# Nanobody mutations against a YtkA-like domain

The target is a YtkA-like domain-containing protein from Chloroflexota, possibly a single domain of it: MTMDLFFPEDLTPRAAPEETRITELHAEPHPDRSRVRVNMEITPFQTRPYVDITLTDADGNEIATTSFVEPMTWKLEFTLHIRGKADPAGAYRLEARLYYPEGPAAEPVSYEFEIPKAE

The starting nanobody: QVKLEESGGGLVQAGGSLRLSCAASERIFSKRSNAWFRQAPGAEREFVAVINLFGDRTYYADSVKGRFTISRDNAKVTVYLQMNNLKREDTAVYFCAVPKSNIWPYFGDSADYWGQGTQVTVSS

The two are predicted to dock like this:
């Protein structure tokens, strides 16, 4: 059960749960306007965190969610799908919440972007 | 091509008010946070205020808190800076900017796009 303490090729100092934060968050809409590629970076960590991801539109409607339970890396790339909208154009807020169950929770980080109207 | 056009600068007495406007292209306004910076003669450019894409979150430099208000109007594709109770130290060229990052709550002091600037002069 100690295998997850050995990350290959990683000599970076590791942060305790109280100091583990989301350090980068960025979303890039796909040209098809139905998907968003997300890149997220986390403080290199001693203990693997939980991360909840929520995508909302400008009206506050939940568009997509996902979660990472104890990810093995601190650089993650994933895709969210825009569902339930006839026209995906508009502004969106991507929010990431990093926490430890029954432990500390970091201040949420958000990234805002827009999907343009179709041509 | 991204264009930022400031207006509303001028000469004003200490204690007075002034409202700056920044007109932006539809793309830049709809995608990004917007900020104001200023630069006094012989000084480095400094952050003044930032507003997020949705317009519901703002952040101010300590030196202007309570006196300046940033706002945006999505329909007019315009960002405003309302400056009240102006002081001599507010004299500067004010620049509209689009910050490099849309991450909140952390905002860096660099930008992808800058306006040409508008002069604000506060007389005693």

The site lies mainly on target β-strands, around Glu24–Leu25, Ala91–Glu95 and Val109–Glu114. The nanobody meets it with CDR1 (Ser30, Lys31), CDR2 (Asn52–Phe54, Asp56, Arg57) and CDR3 (Asn102–Pro105). Numbering runs sequentially along each chain and follows no antibody scheme.

Every binding outcome here is computed from a predicted structure, and nothing is measured. Each design is built on and compared with the current lead, initially the starting nanobody.

## R57E + I103L

What happens when binder Arg57 becomes glutamate and Ile103 becomes leucine?

Prediction: Predicted affinity falls sharply, and the current lead stays. Arg57 lies against target Arg93, despite their like charges, and hydrogen-bonds to target Ser110, while Ile103 rests on target Glu24 and Leu25. The variant cannot be placed reliably. Arginine's contacts may outweigh the repulsion, but either mutation could be responsible.

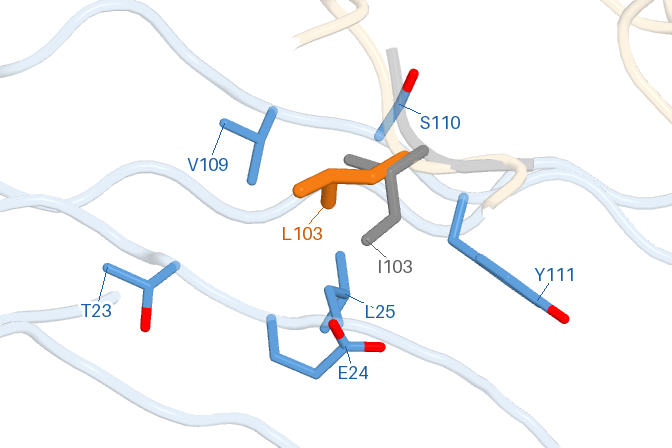
I103L near target Glu24, Leu25 and Val109, with the old side chain gray, the new one orange and target residues blue. Here and below, any dashes link polar atoms that lie close in one sampled model; only those that persist from model to model count as bonds in the text.

## D56K + N102E

How does the binder fare with lysine at 56 and glutamate at 102?

Prediction: It comes out far behind in the prediction and is dropped. Asp56 forms a salt bridge with target Arg93, while Asn102 touches target Tyr111 and hydrogen-bonds to the backbone of target Glu112. No dependable complex emerges after the swap, perhaps because each new residue faces a like charge.

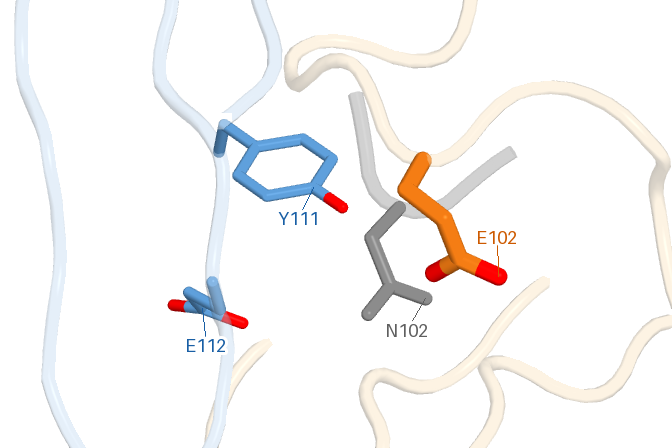
N102E beside target Tyr111 and Glu112.

## I103F + S110E

What follows from putting phenylalanine at 103 and glutamate at 110, both in CDR3?

Prediction: Predicted affinity rises, and this becomes the current lead. Phe103 keeps isoleucine's contacts with target Glu24 and Leu25 and also reaches Ile22, Thr23 and Val109. Binder position 110 makes no lasting contact before or after. The broad ring is the likelier cause, although the mutations are not tested separately.

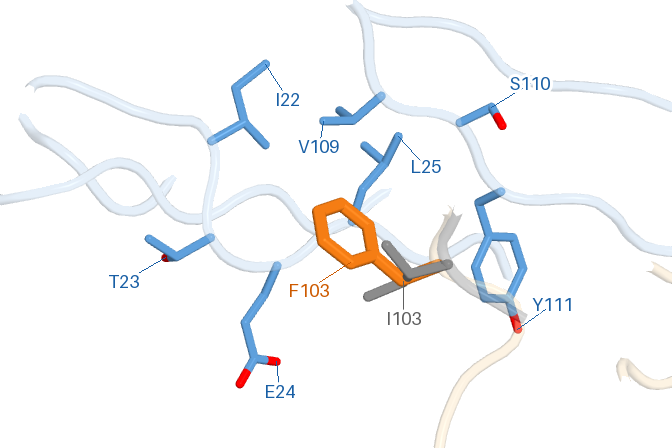
I103F among target Ile22, Thr23, Glu24, Leu25 and Val109.

## L53R

What does arginine do in place of Leu53 in CDR2?

Prediction: Predicted affinity falls steeply, so leucine stays. Leu53 sits against target Glu112 and Phe113, and its backbone hydrogen-bonds to Glu112. With arginine, the binding geometry is uncertain. Nearby acidic residues apparently do not make this a good place for a positive charge.

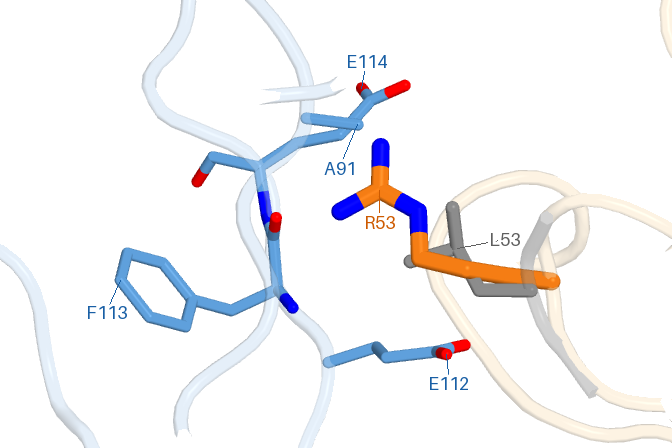
L53R overlaid on the earlier pose, near target Ala91, Glu112 and Glu114.

## L53E

How does glutamate fare at the same binder position?

Prediction: The design comes out well behind in the prediction and is set aside. Leucine's contacts with target Glu112 and Phe113 give way to no clear arrangement. Repulsion may contribute, but the loss with either charge suggests a need for nonpolar surface.

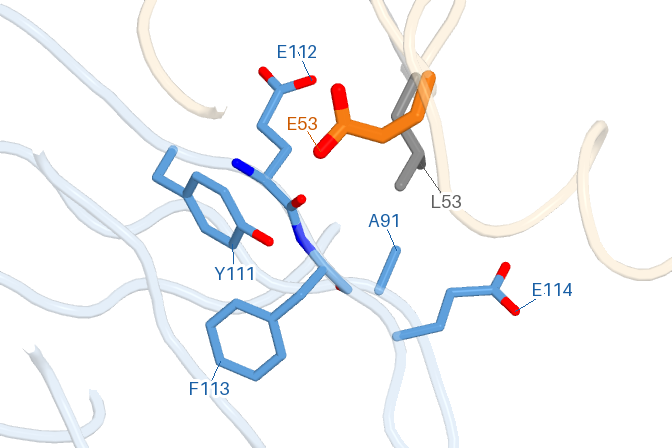
L53E overlaid on the earlier pose, near target Glu112, Phe113 and Glu114.

## L53Y + W104R

What if binder Leu53 becomes tyrosine and Trp104 becomes arginine?

Prediction: A large fall in predicted affinity leaves the current lead in place. Trp104 shares a backbone-to-backbone hydrogen bond with target Ser110. Arginine could in principle keep it, yet the variant finds no convincing fit. The lost ring at 104 or the new hydroxyl at 53 could be the cause.

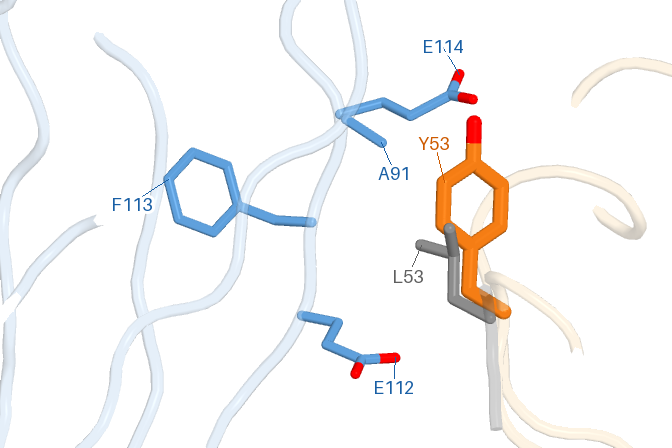
L53Y overlaid on the earlier pose, near target Ala91, Glu112 and Phe113.

## D56I + N102L

What is the effect of isoleucine at binder position 56 and leucine at 102?

Prediction: Predicted affinity falls a long way, and neither is kept. The variant's placement is unresolved. These nonpolar side chains cannot reproduce Asp56's salt bridge to target Arg93 or Asn102's hydrogen bond to target Glu112, and either loss may matter.

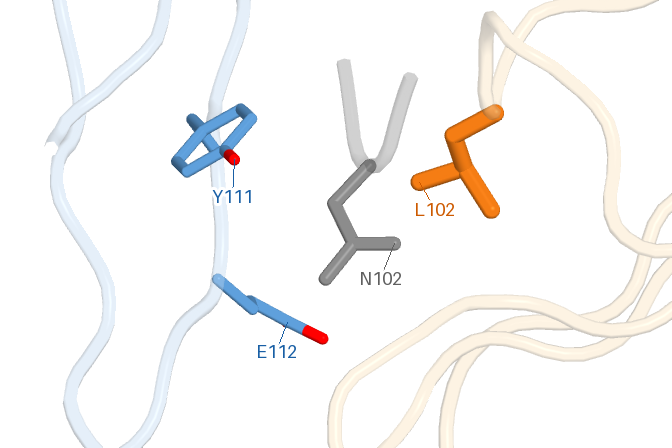
N102L overlaid on the earlier pose, beside target Tyr111 and Glu112.

## L53P + R57Q

How does CDR2 respond to proline at 53 and glutamine at 57?

Prediction: This pair lands far behind in the prediction and is discarded. In the current lead, Arg57 forms a salt bridge with target Glu95, which glutamine cannot make. Proline lacks an amide hydrogen and may disrupt the backbone bond to target Glu112. Without a trustworthy complex, both explanations remain inferences.

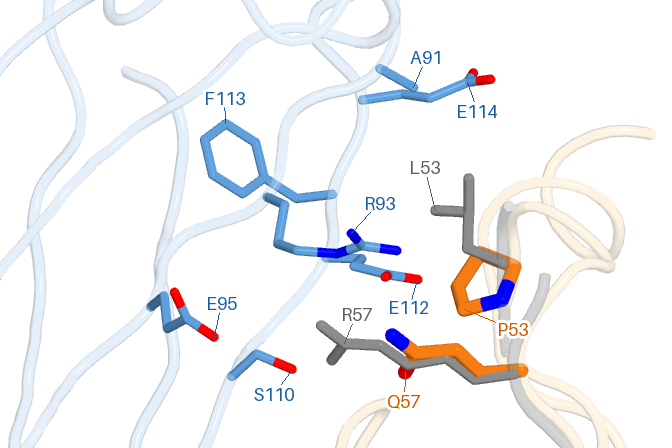
L53P + R57Q overlaid on the earlier pose, near target Arg93, Glu95, Ser110 and Glu112.

## F54Y

What does turning binder Phe54 into tyrosine do?

Prediction: Predicted affinity falls sharply, so phenylalanine remains. Phe54 nestles among target Ala58, Ala91, Tyr92, Arg93 and Glu112, and its backbone bonds to Glu112. The tyrosine variant has no settled position, suggesting that the added hydroxyl lacks room or a hydrogen-bond partner.

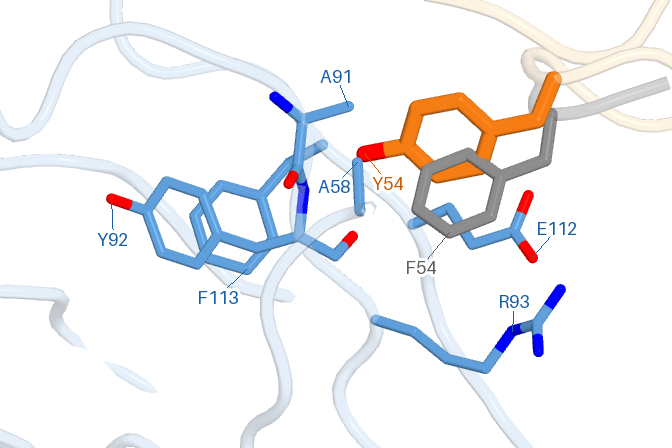
F54Y overlaid on the earlier pose, among target Ala58, Ala91, Tyr92 and Arg93.

## N102R

How does arginine compare with Asn102 in CDR3?

Prediction: Arginine comes out far behind in the prediction and is not retained. Asparagine fits against target Tyr111 while bonding to the Glu112 backbone, whereas the variant cannot be positioned with confidence. That bond probably calls for a short polar side chain, consistent with the earlier glutamate and leucine designs.

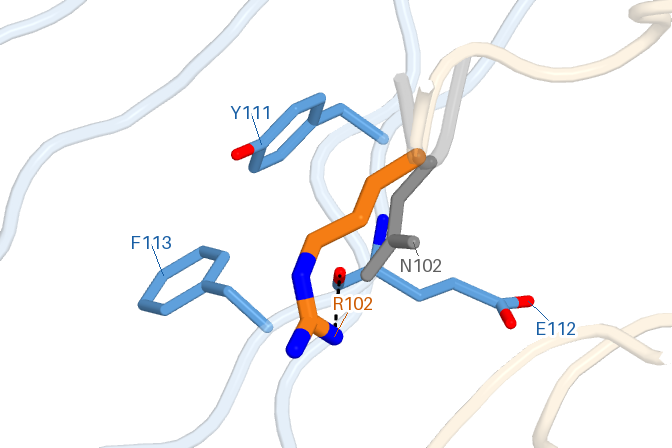
N102R beside target Tyr111, Glu112 and Phe113.

## L53G + W104Y

What comes of glycine at binder position 53 with tyrosine at 104?

Prediction: Predicted affinity falls heavily, and the current lead stands. Glycine removes the side chain that meets target Glu112 and Phe113 and may loosen CDR2. Tyrosine changes the ring near target Ser110. The modelled complex is too uncertain to separate these effects.

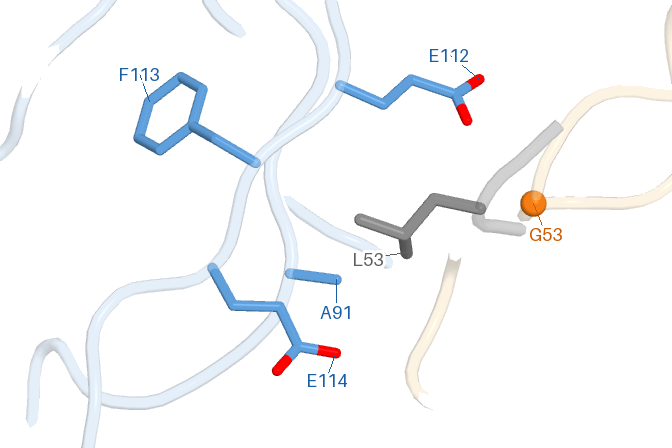
L53G near target Ala91, Glu112, Phe113 and Glu114.

## S101L

What happens when leucine replaces Ser101 in CDR3?

Prediction: The design ends up well behind in the prediction, so serine stays. Ser101 only grazes target Leu25 and Tyr111, and leucine yields no reliable fit. Such light contacts do not explain the loss, though crowding or an altered loop shape might.

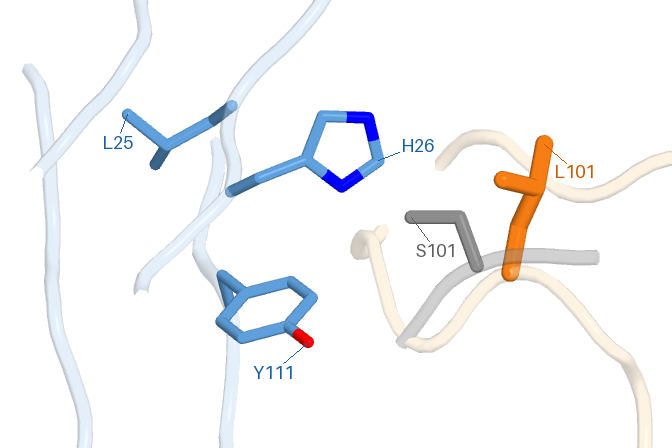
S101L near target Leu25, His26 and Tyr111.

## F103G

How does the binder fare with glycine in place of Phe103?

Prediction: Predicted affinity falls steeply, and phenylalanine is kept. Its ring spans target Ile22 through Leu25 and Val109, and without it no clear binding mode appears. This supports the idea that covering this patch matters, although glycine's flexibility may add to the cost.

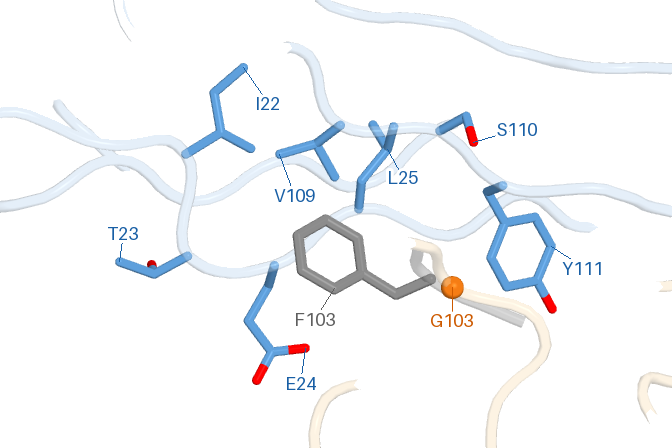
F103G among target Ile22, Thr23, Glu24, Leu25 and Val109.

## N52S + W104F

What if binder Asn52 becomes serine and Trp104 becomes phenylalanine?

Prediction: The design comes out ahead in the prediction and becomes the current lead. Asn52 hydrogen-bonds to target Glu112, whereas Ser52 merely brushes target Arg93 and Glu112. Phe104 preserves the backbone bond to target Ser110, but binder Arg57 loses its own bond to that residue. The contacts do not explain the gain, and neither mutation can be credited alone.

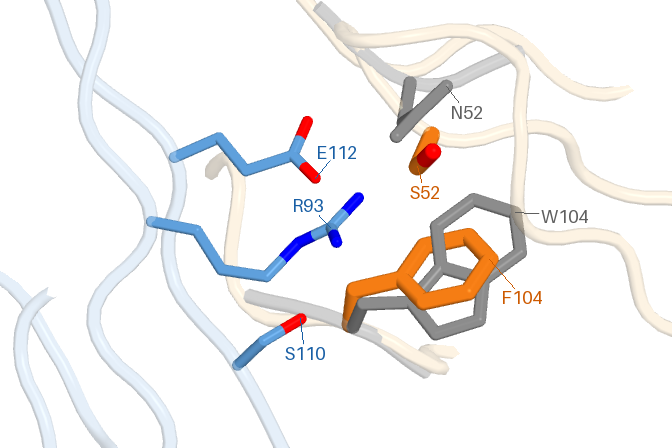
N52S + W104F near target Arg93, Ser110 and Glu112.

## L53W

What does tryptophan do in place of binder Leu53?

Prediction: Predicted affinity rises sharply, making this the current lead. Leucine at this stage touches only target Glu112. Trp53 keeps that contact and the backbone bond, and extends across target Ala91, Phe113 and Glu114. Binder Phe54 loses touch with target Ala58, but the broad, uncharged indole seems to more than compensate.

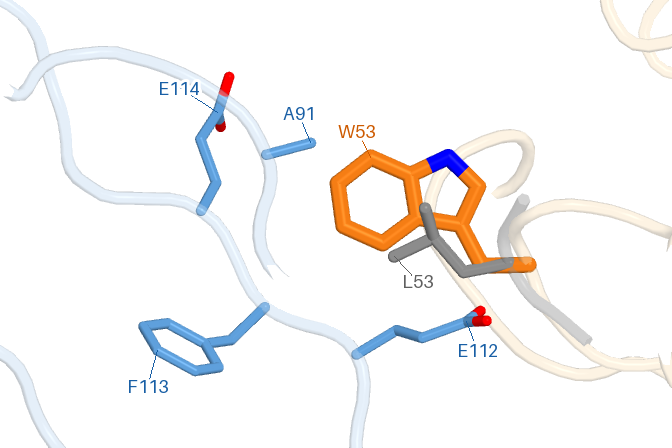
L53W among target Ala91, Glu112, Phe113 and Glu114.

## F54Y + P105L

What results from tyrosine at binder position 54 with leucine at 105?

Prediction: Predicted affinity falls greatly, and both are dropped. Phe54 lies against target Ala91, Tyr92, Arg93 and Glu112, while Pro105 skims target Pro108 and Val109. The variant's orientation is unclear. Given its earlier result, F54Y may suffice for the loss, leaving the effect of P105L unknown.

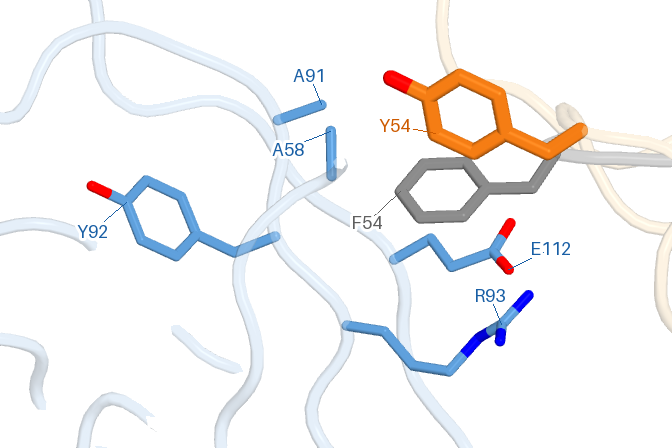
F54Y overlaid on the earlier pose, near target Ala91, Tyr92, Arg93 and Glu112.

## D56R + F104Y

How do arginine at 56 and tyrosine at 104 affect the binder?

Prediction: They put it far behind in the prediction, and the current lead holds. Arginine would relieve Asp56's repulsion with target Glu112 but sacrifice the salt bridge to target Arg93. Tyrosine adds a hydroxyl to the residue whose backbone bonds to target Ser110. No credible complex is modelled, and either change could be responsible.

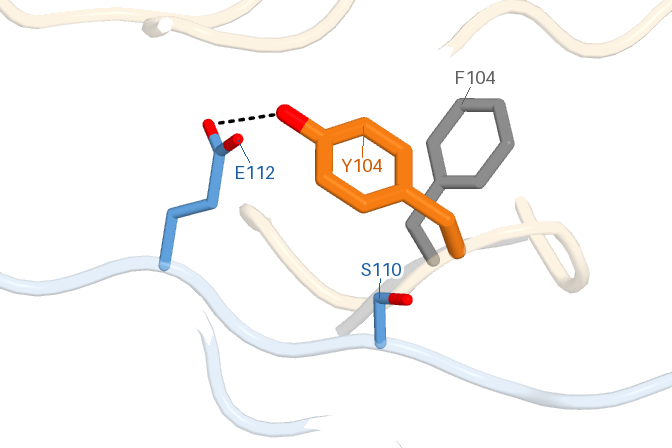
F104Y beside target Ser110 and Glu112.

## N52S + L53W + I103F + W104F + S110E

The best design overall carries these mutations and comes out far ahead of the start in the prediction, with a confidently modelled interface.

Its sequence: QVKLEESGGGLVQAGGSLRLSCAASERIFSKRSNAWFRQAPGAEREFVAVISWFGDRTYYADSVKGRFTISRDNAKVTVYLQMNNLKREDTAVYFCAVPKSNFFPYFGDEADYWGQGTQVTVSS

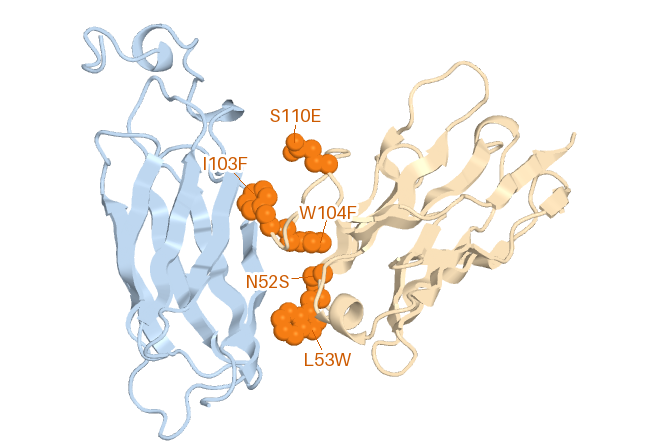
The whole final complex, with the target pale blue, the binder pale orange and side chains that differ from the start as orange spheres.

## What this target wants from a binder

The predictions favor aromatic side chains at three binder positions: Trp53 over target Ala91 and Glu112–Glu114, Phe54 against target Ala91–Arg93, and Phe103 across target Ile22–Leu25 and Val109.

Polar contacts appear to align these rings. The backbones of binder residues 53 and 54 bond to target Glu112, the backbone of Phe104 to target Ser110, and the short Asn102 side chain to the target's Glu112 backbone. Binder Lys31, Asp56 and Arg57 form salt bridges with target Glu114, Arg93 and Glu95, respectively.

In the binder, the predictions disfavor arginine or glutamate at 53, tyrosine at 54, leucine at 101, arginine at 102 and glycine at 103. They also favor keeping Asp56 and Arg57 and avoiding tyrosine or arginine at 104, though that advice rests only on paired mutations.